Substitutions in a minibinder against dual specificity protein phosphatase 9

The binder covered a mostly helical surface on the tyrosine-protein phosphatase domain of human dual specificity protein phosphatase 9, where exposed hydrophobic side chains lie among charged ones. Two helices of the 63-residue minibinder supplied the contacts. All structures and outcomes here were predicted by computation, and none was measured.

Target sequence: FPVQILPNLYLGSARDSANLESLAKLGIRYILNVTPNLPNFFEKNGDFHYKQIPISDHWSQNLSRFFPEAIEFIDEALSQNCGVLVHCLAGVSRSVTVTVAYLMQKLHLSLNDAYDLVKRKKSNISPNFNFMGQLLDFERSLRL

Starting binder sequence: SMSPKRRAQYAELVRRIRVVRRILRDGLADAAGDDAANERQRASDRRQFGRLVAREVRRFRAQ

The predicted pose of the binder on its target:
Amino acid sequence: FPVQILPNLYLGSARDSANLESLAKLGIRYILNVTPNLPNFFEKNGDFHYKQIPISDHWSQNLSRFFPEAIEFIDEALSQNCGVLVHCLAGVSRSVTVTVAYLMQKLHLSLNDAYDLVKRKKSNISPNFNFMGQLLDFERSLRL
Amino acid sequence: SMSPKRRAQYAELVRRIRVVRRILRDGLADAAGDDAANERQRASDRRQFGRLVAREVRRFRAQ
Repeated sequence: FPVQILPNLYLGSARDSANLESLAKLGIRYILNVTPNLPNFFEKNGDFHYKQIPISDHWSQNLSRFFPEAIEFIDEALSQNCGVLVHCLAGVSRSVTVTVAYLMQKLHLSLNDAYDLVKRKKSNISPNFNFMGQLLDFERSLRL
Repeated sequence: SMSPKRRAQYAELVRRIRVVRRILRDGLADAAGDDAANERQRASDRRQFGRLVAREVRRFRAQ
């Protein structure tokens, strides 16, 4: 089941993104898919806005180059008072990294505080450690 | 003795290293099974942390 991080901001897995009943219950109309090859299950329905970030959970991947467009997509959903689901395969690494980046920029939180906020809501997070270096660079760029 | 600016740069280096070390420890605790895959992931995470620390120290020295 999607985990609420902020009002209208949800973190989840590919399974969560395929569950229409859960998406409807939470008022989710925006889906940020942080995978290279998982489908956008309800894209043709016309009721959902999709963005796909084609990044695998691998040490060589540059996820941070997508932070600006991911943040813009999340902000658009929240400005419309719509739920947004940020998901990857298991919901523990790529989607967590993007969500932490969002919290850092939007709420002016340090990496430490943004990570703790997510960890308190979803205790089983396990982001790939190469993404931690990318989040440190992002923190520096935000002058946090 | 270091200048105030240089002391602030050093304090920021220490803070960044402490944050990522804590996140590493947290991830290692969550992966506390005896599974060989978990052991390989823990070893990989420690190596990546070492590379990250070296990179941050190098950036500090170049400032």

Each step was made on the working design, the best so far, and compared with it. Substitutions were carried forward only where stated.

With R16E/F49M, the modelled interface deteriorated, and the binder could not be placed reliably. Binder Arg16 had formed a salt bridge with target Glu139 and a hydrogen bond to the Leu136 backbone, while binder Phe49 had rested against target Phe129. Glutamate may have repelled Glu139, but the two effects were not separated.

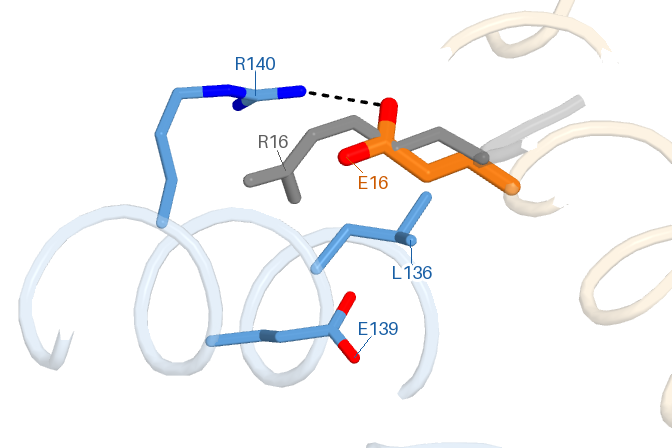
R16E near target Leu136, Glu139 and Arg140, with the old side chain gray, the new one orange and target residues blue. Here and below, any dashes link polar atoms that lie close in one sampled model; the text follows the consensus of the predictions, so the two can differ.

R16L/Q48Y made the modelled interface deteriorate sharply, leaving no dependable pose. Leucine could not keep the salt bridge to target Glu139, and tyrosine put a bulky ring where binder Gln48 had met target Phe129. Either could have been responsible.

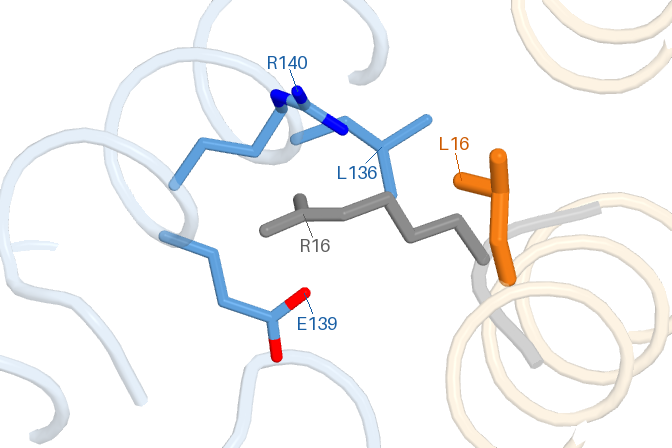
R16L beside target Leu136, Glu139 and Arg140.

The next step, R22K/E56Q, also brought a large deterioration. Binder Arg22 had bonded to target Asn112 and Asp116, and binder Glu56 had paired with target Arg140. Lysine offers fewer hydrogen-bonding groups than arginine and glutamine lacks a charge, though the variant's position was too uncertain to show what was lost.

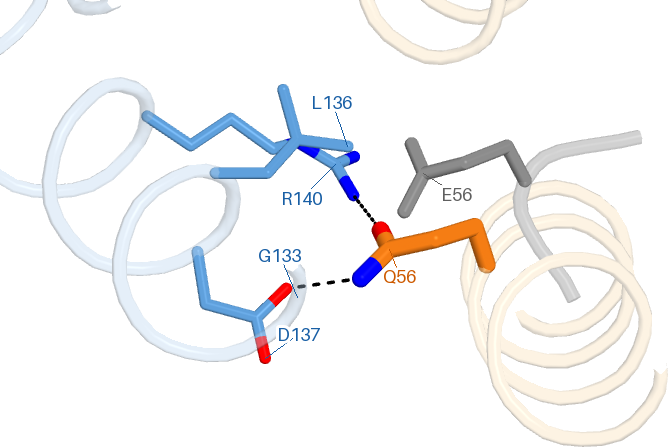
E56Q among target Gly133, Leu136, Asp137 and Arg140.

After R15H/V19R, the modelled interface deteriorated severely and had no clear arrangement. Binder Arg15 had formed a salt bridge with target Glu139, and binder Val19 had sat against target Leu111 and Asn112. A long, charged arginine may have fitted poorly in the small valine's place.

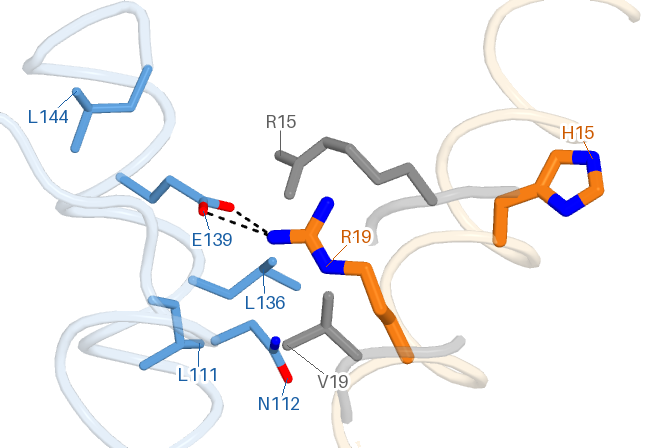
V19R and R15H with target Leu111, Asn112, Leu136 and Glu139.

V20K/L24P caused a steep deterioration, with no credible placement of the binder. Its Val20 and Leu24 had covered target Leu136 and Phe129, respectively. Lysine probably brought charge onto that hydrophobic patch, and proline may have distorted the first helix.

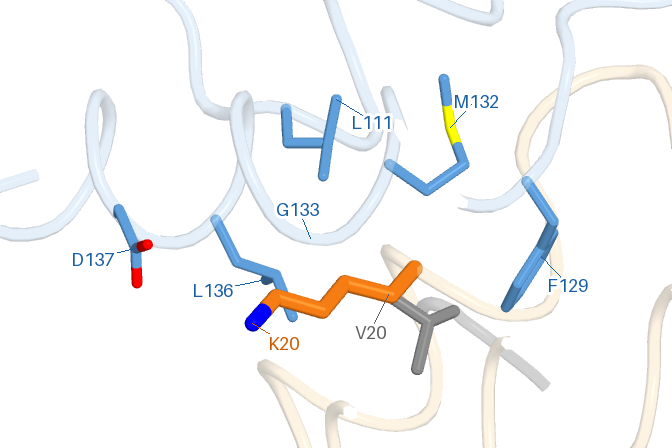
V20K, laid onto the earlier design's pose, near target Phe129, Met132 and Leu136.

F49I alone made the modelled interface deteriorate greatly. No reliable pose remained, but binder Phe49 had lain against target Phe129, which suggests that a shorter, branched side chain could not replace the contact between aromatic rings.

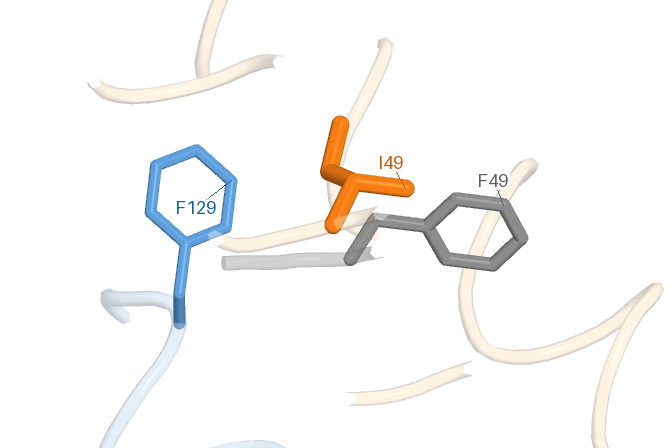
F49I next to target Phe129.

For R16K/R59K, the deterioration was again large and the pose unresolved. Binder Arg16 and Arg59 had paired with target Glu139 and Asp137, respectively. Both substitutions preserved positive charge, so side-chain reach or hydrogen-bond geometry presumably mattered at one or both sites.

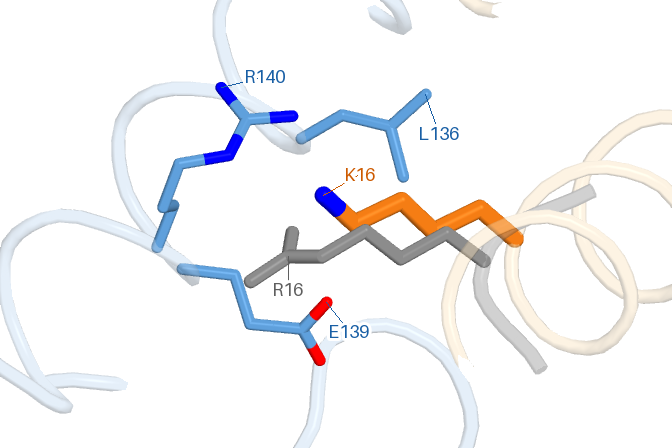
R16K alongside target Leu136, Glu139 and Arg140.

Under R16Y/F49W, the modelled interface deteriorated. Binder Tyr16 still touched target Leu136, and binder Trp49 still met target Phe129, but the arginine's salt bridge and hydrogen bond were gone. Salt bridges from binder Asp30 to target Lys119 and from binder Arg59 to target Asp137 also disappeared, perhaps because the larger rings shifted the helices.

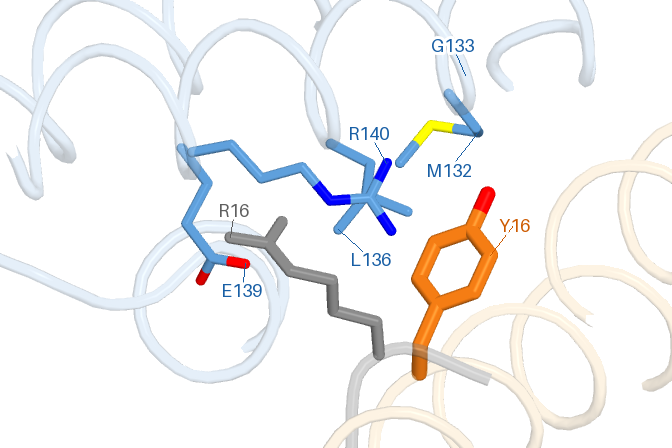
R16Y with target Met132, Leu136, Glu139 and Arg140.

With R16N/E56L, the modelled interface improved greatly, and the variant became the working design. Binder Asn16 and Leu56 both lay against target Leu136. The old residues had made salt bridges but also faced like charges, binder Arg16 near target Arg140 and binder Glu56 near target Asp137. Binder Glu12 now paired with target Arg140, while binder Arg15 lost its bridge to target Glu139. Less repulsion and a new hydrophobic contact plausibly outweighed the losses, although neither substitution could be credited alone.

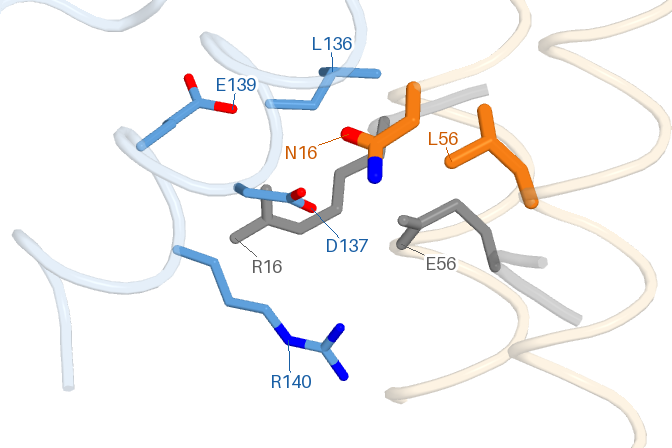
R16N and E56L facing target Leu136, Asp137, Glu139 and Arg140.

E12L improved the modelled interface further and was carried forward. Binder position 12 traded its salt bridge with target Arg140 for packing against the same residue. Binder Arg15 regained its bridge to target Glu139, and binder Val20 and Arg51 picked up contacts with target Leu136 and Trp59, respectively. Leucine may have suited the aliphatic stem of Arg140 while removing a negative charge from the vicinity of Glu139.

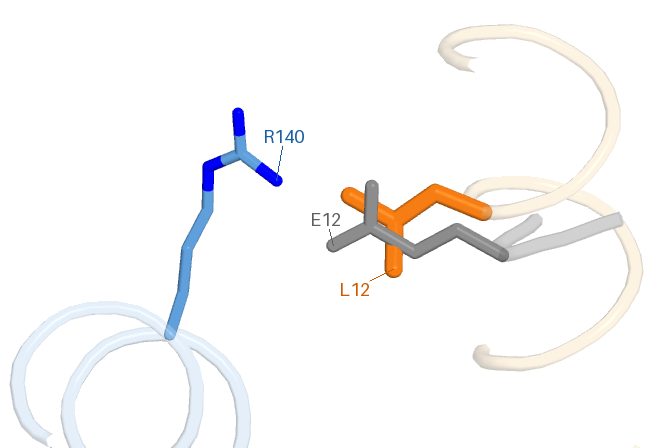
E12L beside target Arg140.

Q48K/R55W led to a severe deterioration and an uncertain pose. In the working design, binder Gln48 had nestled among target Trp59, Asn128 and Phe129, hydrogen bonding to the Phe129 backbone, while binder Arg55 had bonded to target Asn130. The replacements probably could not reproduce this polar network.

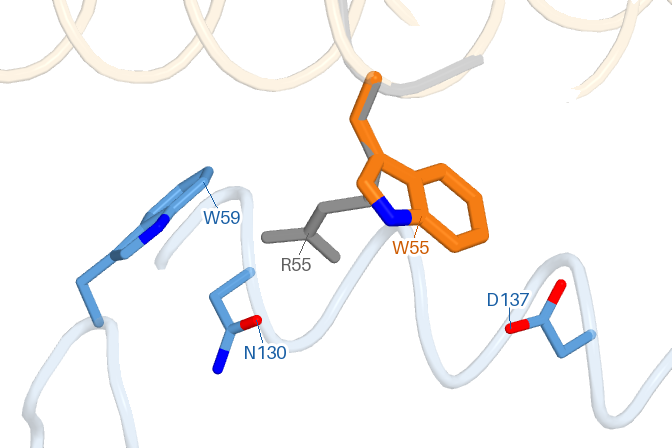
R55W, overlaid on the earlier design's pose, with target Trp59, Asn130 and Asp137.

When R15G/R55H was tried, the modelled interface deteriorated sharply and the binder had no settled position. Glycine removed the side chain that paired with target Glu139 and may have loosened the first helix. Histidine may have been too short to reach target Asn130.

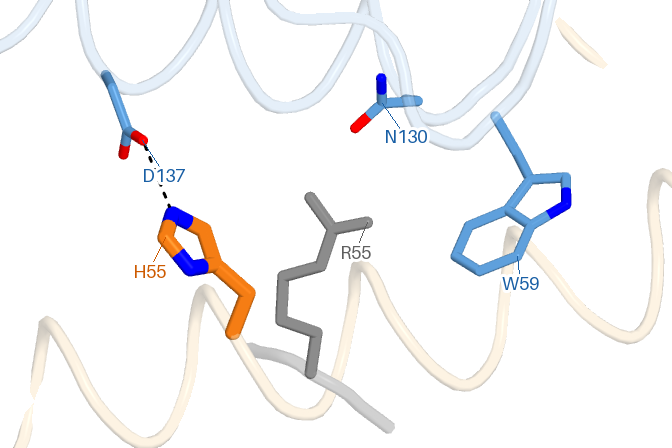
R55H near target Trp59, Asn130 and Asp137.

L56Q by itself produced a large deterioration, with no trustworthy pose. Binder Leu56 had only grazed target Leu136 in the working design, so its contacts did not explain the size of the effect. The result nevertheless suggested a preference for a nonpolar side chain here.

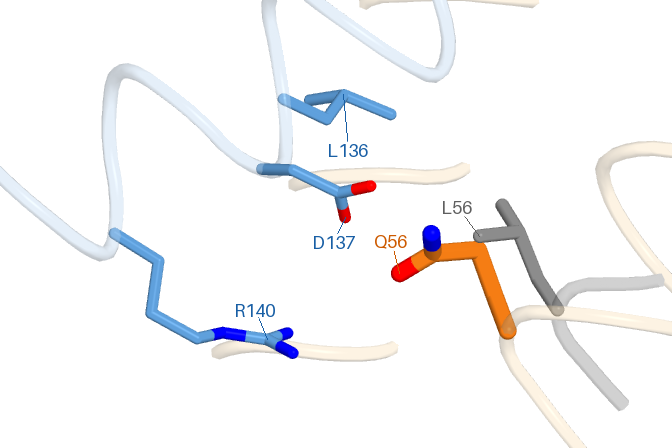
L56Q with target Leu136, Asp137 and Arg140.

Following I23V/F49I, the modelled interface deteriorated heavily and could not be resolved. Binder Ile23 had contacted target Tyr115, Phe129 and Met132, and binder Phe49 had also met Phe129. Since F49I alone had already been costly, the valine's share remained unknown.

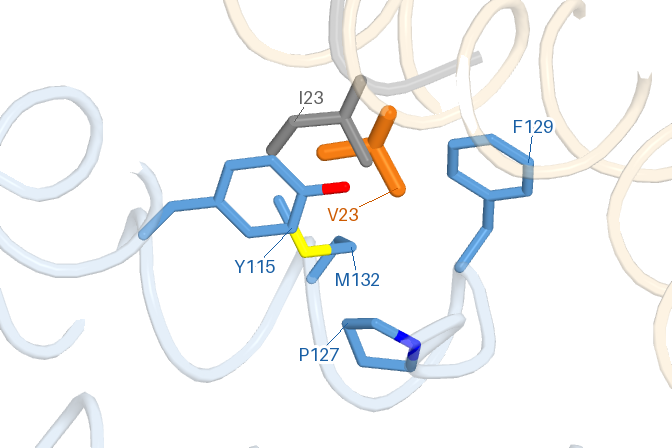
I23V among target Tyr115, Pro127, Phe129 and Met132.

The single substitution Q48R made the modelled interface deteriorate drastically. With no dependable pose, the reason could only be inferred: the longer, charged arginine probably did not fit where binder Gln48 had reached the backbone of target Phe129.

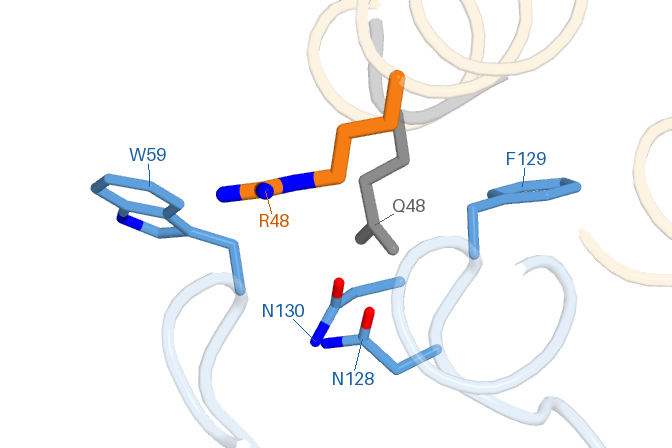
Q48R beside target Trp59, Asn128, Phe129 and Asn130.

D45L/Q48L likewise gave a large deterioration and left the binder's placement in doubt. Binder Asp45 had made only glancing contact with target Ser126 and Phe129. At binder position 48, a leucine side chain could not supply glutamine's hydrogen bond to the target backbone.

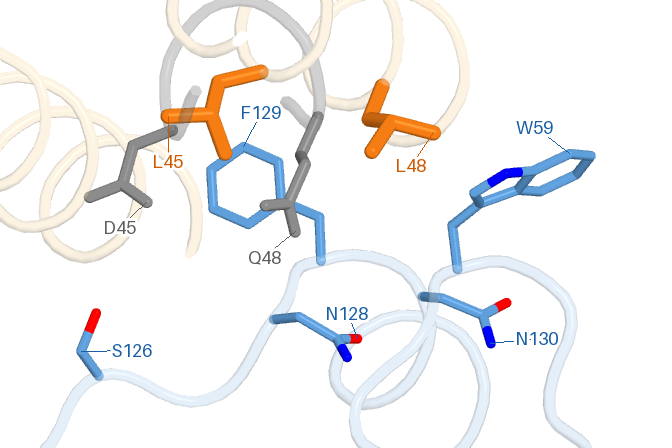
Q48L and D45L with target Trp59, Ser126, Asn128 and Phe129.

With D26Q/D45L, the modelled interface improved, and both substitutions were kept. Binder Asp26 had sat near the like-charged target Asp116, whereas Gln26 hydrogen bonded to it and leaned on target Lys119. Binder Leu45 touched the target as lightly as Asp45 had, and binder Gln41 gained a hydrogen bond to target Ser126. Relief of repulsion is a plausible cause, though neither substitution was tested alone. That Leu45 was tolerated here pointed to Q48L as the likelier problem in the previous step.

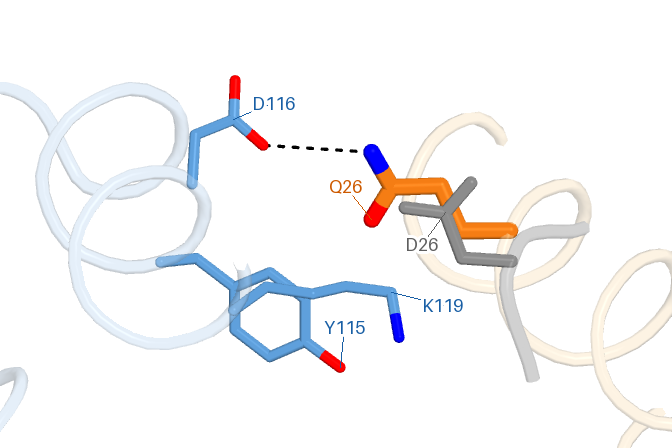
D26Q near target Tyr115, Asp116 and Lys119.

The best design overall carried E12L/R16N/D26Q/D45L/E56L. Its modelled interface was greatly improved over the start and was predicted with confidence.

Final binder sequence: SMSPKRRAQYALLVRNIRVVRRILRQGLADAAGDDAANERQRASLRRQFGRLVARLVRRFRAQ

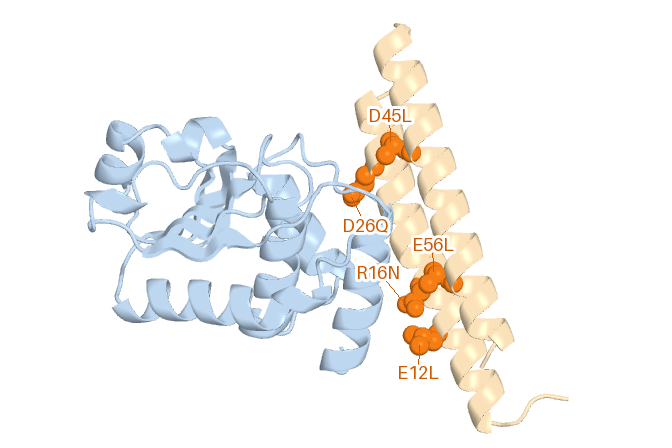
The whole final complex, with the target pale blue, the binder pale orange and side chains that differ from the start as orange spheres.

The predictions favored a binder that covered target Phe129 and Leu136 with hydrophobic side chains, here Val19, Val20, Leu24, Phe49 and Leu52, with binder Ile23 against target Tyr115. Single substitutions in the binder supported phenylalanine over isoleucine at 49, glutamine over arginine at 48, leucine over glutamine at 56 and leucine over glutamate at 12. Around that core, the favored model paired binder Arg15, Arg22, Asp30 and Arg59 with target Glu139, Asp116, Lys119 and Asp137, respectively, and bonded binder Arg55 to target Asn130, though none of these was tested in isolation.

Where the target's acidic and basic residues lay close together, the predictions favored uncharged binder residues such as Leu12, Asn16, Gln26 and Leu56, even at the cost of a salt bridge. They disfavored every variant that replaced binder Gln48 or Phe49. On the weaker evidence of paired substitutions, they also argued against positive charge at binder positions 19 and 20, replacing Arg55, and putting proline or glycine on the contact face of the first helix.